User: The target is a DUF4258 domain-containing protein.

Target sequence: MPVVITEHARKRLNQKRQENISTSDIIEAASGIPGHIPSATRFRGFVAKSGRVFDIVAKDIPGRRLVVTVIGK

Starting nanobody: EVQLVESGGGVVQPGGSLRLSCAASGFTSDLRIDYWYRQAAGIERELIASIDDDGDTYYVDSVKGRFTISRDNSENTMYLQMNSLRAEDTGLYYCAREDWALFNEELFDDNAFEYWGQGTLVTVSS

Advisor: All structures and binding outcomes here are computed predictions, not measurements.

User: Numbering each chain sequentially, do arginine in place of the binder's Glu105 and isoleucine in place of Asn111 weaken or strengthen its grip?

Advisor: They weaken the predicted grip, so the starting design remains the running best. In CDR3, position 105 loses its salt bridge to target Lys59, and 111 its hydrogen bonds to target His8 and Lys11. Either loss could be responsible.

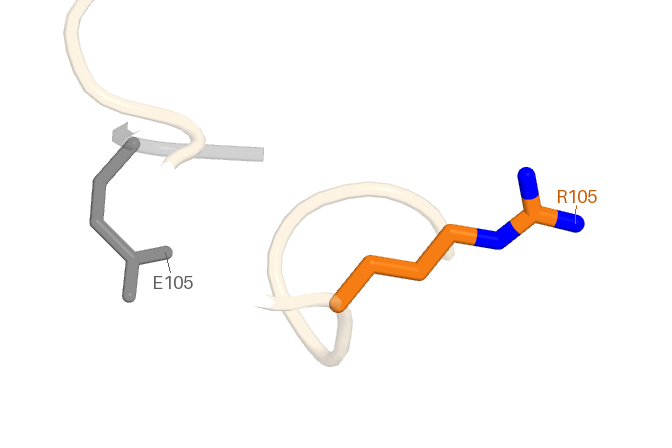
Arginine (orange) in place of Glu105 (gray, overlaid from the old binder), with no target residue (otherwise blue) near enough to draw. The close-ups each come from a single predicted structure, whose polar contacts are dashed; a bond that most other predictions lack is treated as absent in the text.

User: Suppose leucine goes in place of Ile33 and phenylalanine in place of Asp52. Is that an upgrade?

Advisor: No, a large predicted downgrade, with no reliable bound arrangement. Ile33 in CDR1 only grazes the target, whereas Asp52 in CDR2 pairs with target Arg17, Arg42 and Lys73. Losing that acid is the likelier cause, though the edits are not separated.

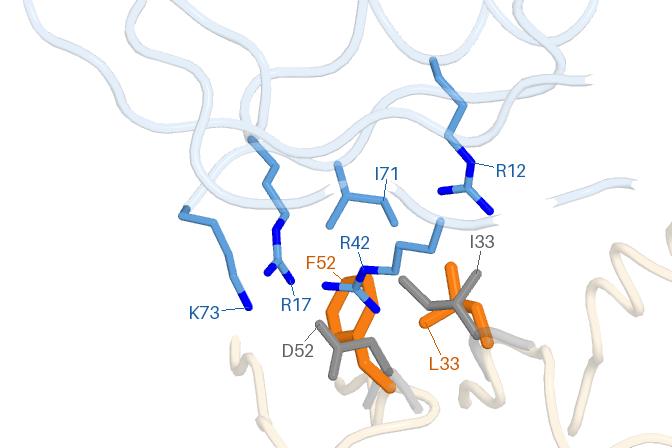
Leucine in place of Ile33 and phenylalanine in place of Asp52, with target Arg17, Arg42 and Lys73.

User: Could asparagine in place of Glu114 cost the binder some grip?

Advisor: No, the modelled grip stays about as before, and the edit is not kept. This CDR3 position gives up salt bridges to target Lys11 and Arg12 and hydrogen-bonds to His8. Binder Asp110 picks up Lys11, which may compensate.

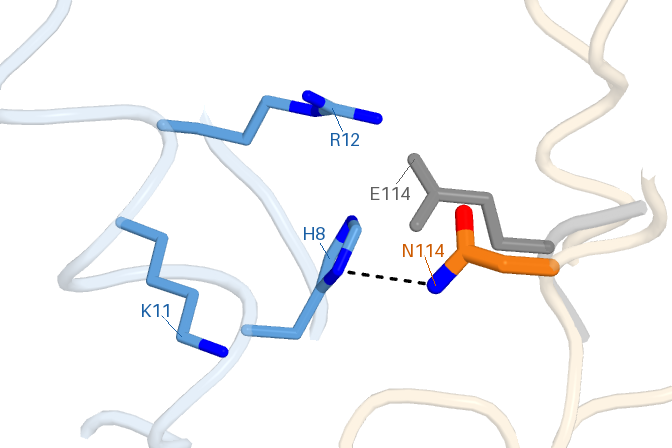
Asparagine in place of Glu114, with target His8, Lys11 and Arg12.

User: Do asparagine in place of Ser50 and glutamate in place of Tyr58 make the binder stickier?

Advisor: No, it is predicted to be about equally sticky, so neither is kept. Both CDR2 positions still contact target Arg17. Glutamate adds a salt bridge to target Lys16, without a net benefit for the pair.

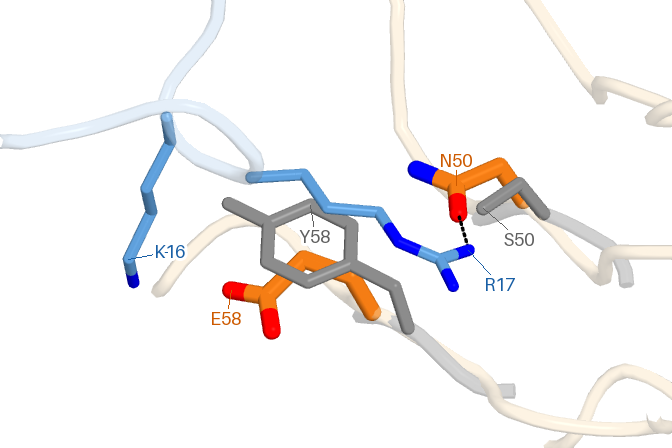
Asparagine in place of Ser50 and glutamate in place of Tyr58, with target Lys16 and Arg17.

User: Do isoleucine in place of Leu31 and tyrosine in place of Phe103 weaken or strengthen the grip?

Advisor: Neither, the computed grip is essentially unchanged, and the running best stands. Both edits are conservative: position 31 in CDR1 still brushes target Ala40, and either ring at 103 in CDR3 rests against target Lys59, Leu66 and Val68.

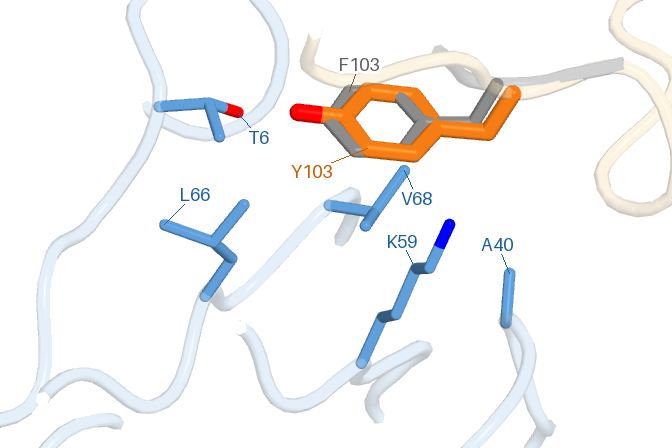
Tyrosine in place of Phe103, with target Lys59, Leu66 and Val68.

User: Would proline in place of Glu105, with glutamate in place of Phe108, be an upgrade?

Advisor: Yes, a predicted upgrade, and both CDR3 edits enter the running best. Proline gives up the salt bridge to target Lys59 but lies against Leu66 as well as Ile61, suggesting that this patch suits a nonpolar residue. Position 108 has no lasting target contact before or after, yet its contribution cannot be excluded.

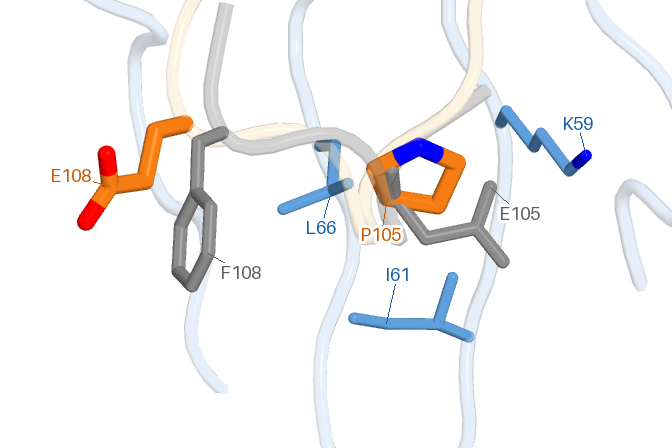
Proline in place of Glu105 and glutamate in place of Phe108, with target Lys59, Ile61 and Leu66.

User: Could glutamine in place of Glu98 cost some grip?

Advisor: Yes, the predicted grip loosens, so glutamate stays. This CDR3 position keeps its hydrogen bond to target His8 but loses its salt bridge to Arg12 and its contacts with Thr69. Binder Tyr35 and Tyr37 also lose contacts with that arginine. Glutamine is about glutamate's size, so the missing charge probably matters.

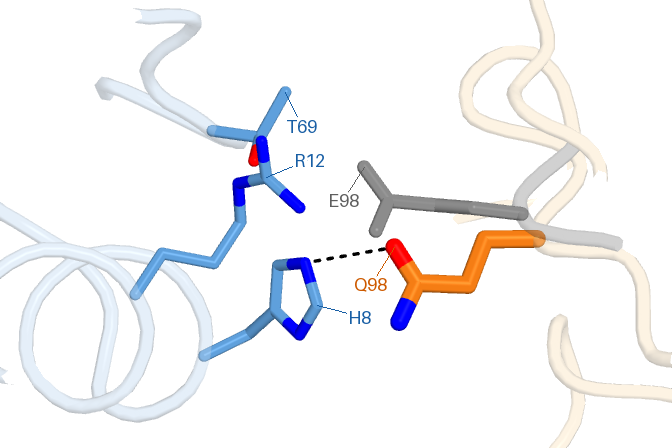
Glutamine in place of Glu98, with target His8, Arg12 and Thr69.

User: Does glutamate in place of Asp54 make the binder stickier?

Advisor: No, less sticky in the prediction, and the edit is dropped. Asp54 in CDR2 bridges target Arg42 and Arg44, while glutamate pairs only with Arg44. The charge is the same, so the longer side chain seems to fit less well.

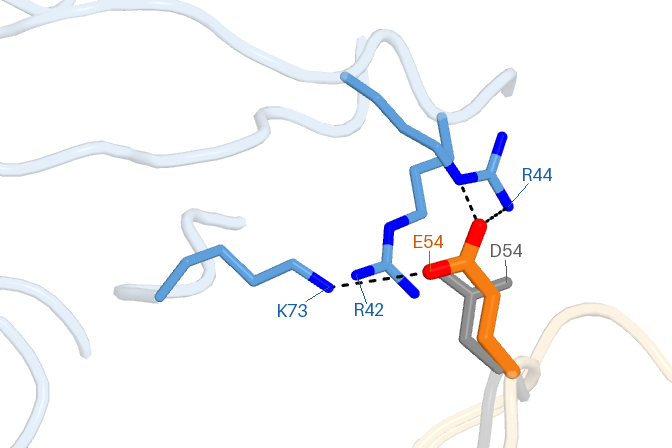
Glutamate in place of Asp54, with target Arg42, Arg44 and Lys73.

User: Does tryptophan in place of Asp54 weaken or strengthen the grip?

Advisor: It weakens the modelled grip, and aspartate stays. The ring leans on target Arg44 but cannot form either salt bridge. Binder Asp56 now pairs with that arginine, apparently without making up the loss.

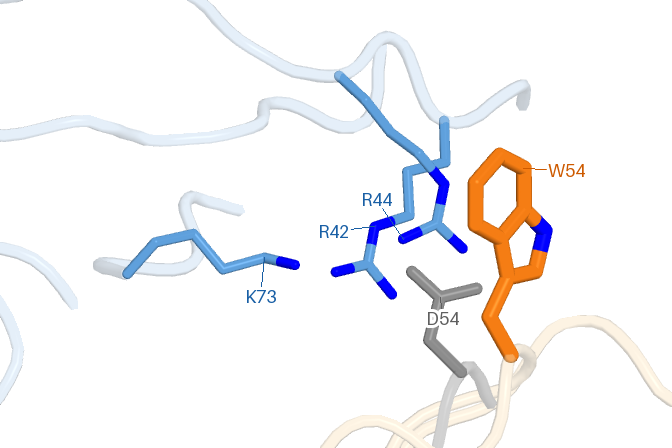
Tryptophan in place of Asp54, with target Arg42, Arg44 and Lys73.

User: Suppose glutamine goes in place of Asp110. Is that an upgrade?

Advisor: No, the prediction is more of a wash, and the edit is left out. Asp110 in CDR3 lies against target Glu7 and hydrogen-bonds to its backbone. Glutamine only skims that area, so those contacts appear dispensable.

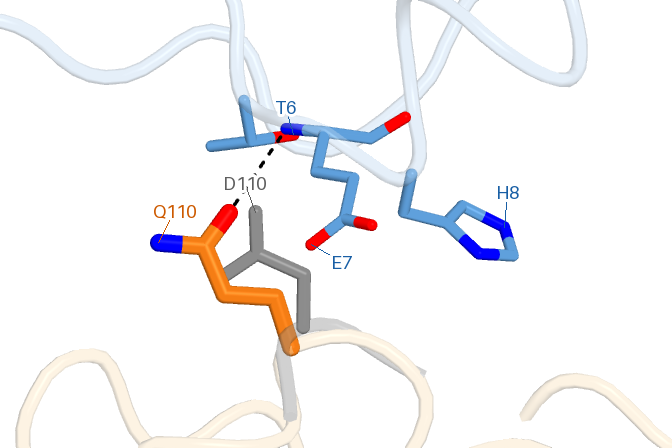
Glutamine in place of Asp110, with target Thr6, Glu7 and His8.

User: Could aspartate in place of Glu98 cost some grip?

Advisor: No, the predicted grip tightens, making this design the running best. Aspartate lets go of target Thr69 but keeps the His8 hydrogen bond and Arg12 salt bridge. The shorter acid may let the binder settle differently: its Ile33, Tyr58 and Trp100 gain contacts with target Ile71, Lys16 and Ala40, respectively.

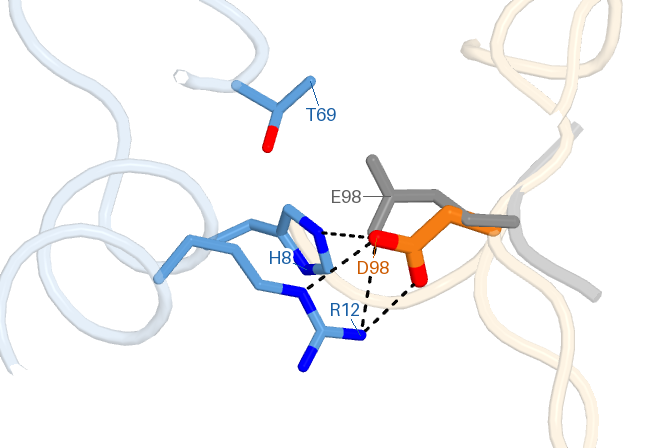
Aspartate in place of Glu98, with target His8, Arg12 and Thr69.

User: Does asparagine in place of Asp98 make the binder stickier?

Advisor: No, it is predicted to be far less sticky, so aspartate stays. Asparagine hydrogen-bonds to target His8 and Arg12, but the salt bridge is gone. As with glutamine, a similar shape seems to be no substitute for negative charge.

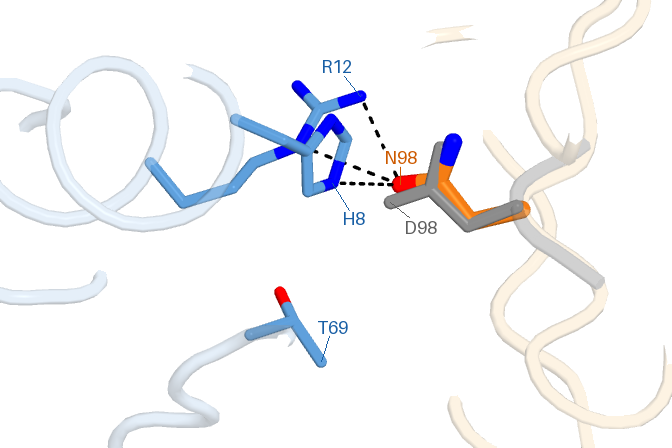
Asparagine in place of Asp98, with target His8, Arg12 and Thr69.

User: Do leucine in place of Asp53 and arginine in place of Tyr58 weaken or strengthen the grip?

Advisor: They weaken the computed grip, and both CDR2 edits are discarded. Leucine touches target Arg42 but forfeits salt bridges to it and Arg44. Arginine reaches the backbone of target Lys73, yet brings positive charge close to target Arg52. Either edit could hurt on such a basic surface.

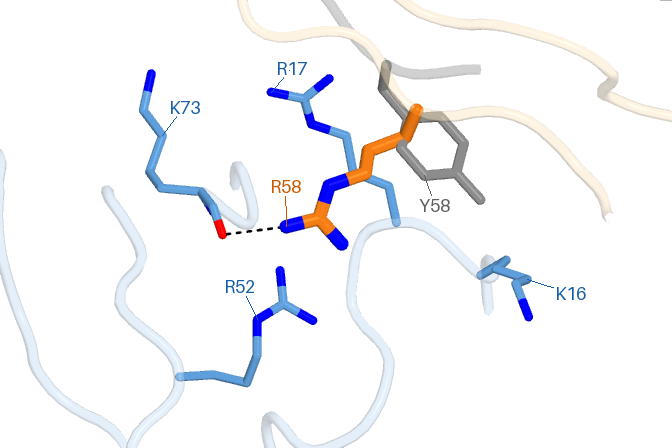
Arginine in place of Tyr58, with target Lys16, Arg17, Arg52 and Lys73.

User: Would glutamine in place of Asp54, with histidine in place of Asp98, be an upgrade?

Advisor: No, a large predicted downgrade, and the running best stands. This design has no dependable placement on the target, so its contacts are unknown. It removes acids that pair with target Arg12, Arg42, Arg44 and Lys73, a plausible cause, though each edit's share is unclear.

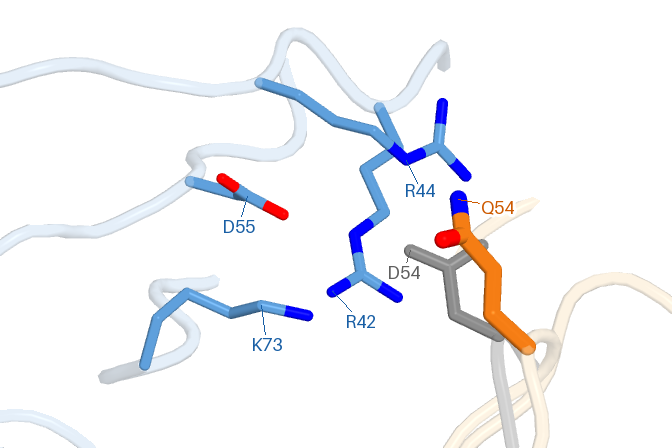
Glutamine in place of Asp54, overlaid on the earlier design's pose, with target Arg42, Arg44, Asp55 and Lys73.

User: Could aspartate in place of Asn111 cost some grip?

Advisor: No, the modelled grip tightens, and the edit joins the running best. Hydrogen bonds to target His8 and Lys11 give way to a salt bridge with Lys11. The size hardly changes, so the gain likely comes from matching the positive charge on this target helix.

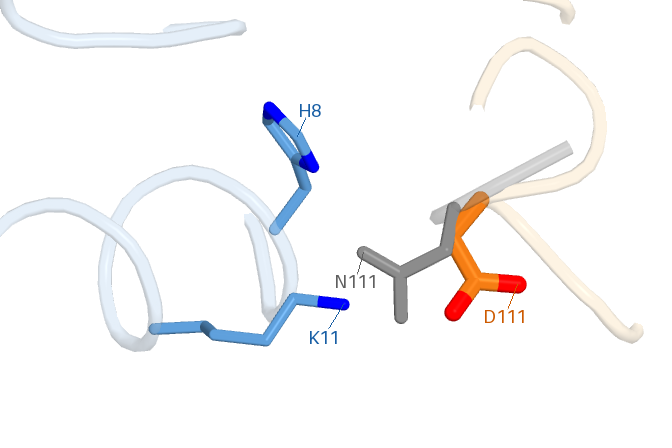
Aspartate in place of Asn111, with target His8 and Lys11.

User: Does aspartate in place of Tyr58 make the binder stickier?

Advisor: No, it is expected to be less sticky, so tyrosine stays. The ring lies against target Lys16 and Arg17. Aspartate pairs with Lys16 and still touches Arg17, but may offer too little surface. The longer glutamate is tolerated here, although in an earlier design with a second edit.

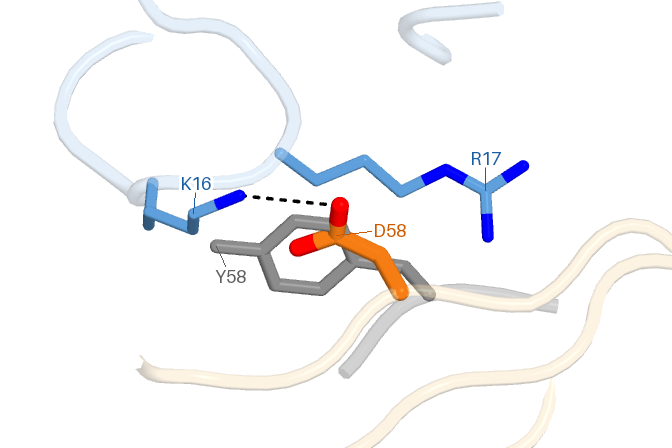
Aspartate in place of Tyr58, with target Lys16 and Arg17.

User: Does methionine in place of Asp34 weaken or strengthen the grip?

Advisor: It greatly weakens the predicted grip and is not kept. Neither residue at this CDR1 position holds a contact with the target, and the mixed shifts elsewhere do not explain so large a drop. Asp34 might support the binder's own loop shape.

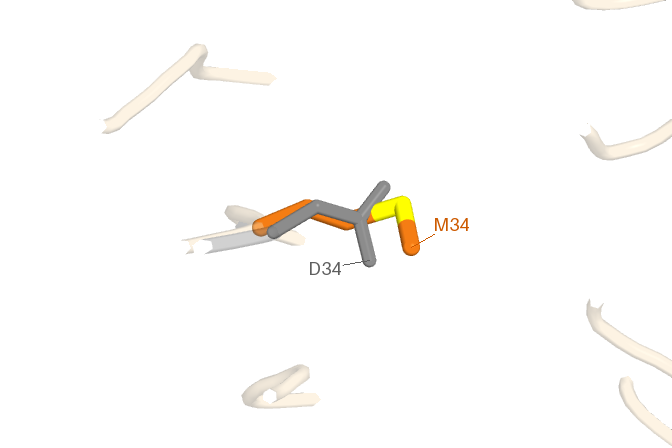
Methionine in place of Asp34, with no target residue near enough to draw.

User: Which design is best overall?

Advisor: The one with aspartate in place of Glu98, proline in place of Glu105, glutamate in place of Phe108 and aspartate in place of Asn111. It is predicted to bind far better than the start, with a confidently modelled interface.

Its sequence: EVQLVESGGGVVQPGGSLRLSCAASGFTSDLRIDYWYRQAAGIERELIASIDDDGDTYYVDSVKGRFTISRDNSENTMYLQMNSLRAEDTGLYYCARDDWALFNPELEDDDAFEYWGQGTLVTVSS

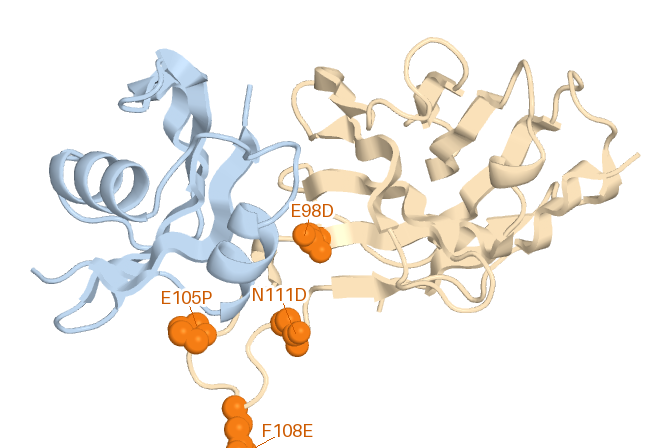
The whole final complex, with the target pale blue, the binder pale orange and the changed side chains as orange spheres.

User: What does this target want from a binder?

Advisor: The predictions favor short acids placed against its basic residues. On the binder, that means Asp98 facing target His8 and Arg12, Asp111 facing Lys11, and Asp54 bridging Arg42 and Arg44. Binder Asp52 and Asp53 also look worth keeping, though that evidence comes from paired edits.

Nonpolar contacts complete the modelled interface. Binder Trp100 covers target Val57, Thr69 and Ile71, an aromatic ring at binder position 103 meets Leu66 and Val68, and binder Pro105 sits on Ile61 and Leu66. Binder positions 110 and 114 each tolerate the neutral amide tried there.

The predictions argue against neutralizing binder position 98, enlarging 54 or putting methionine at 34, and both designs that add arginine fare worse. Extra acid is not favored everywhere, however: at 58, tyrosine lying against target Lys16 and Arg17 does better than an aspartate with a new salt bridge.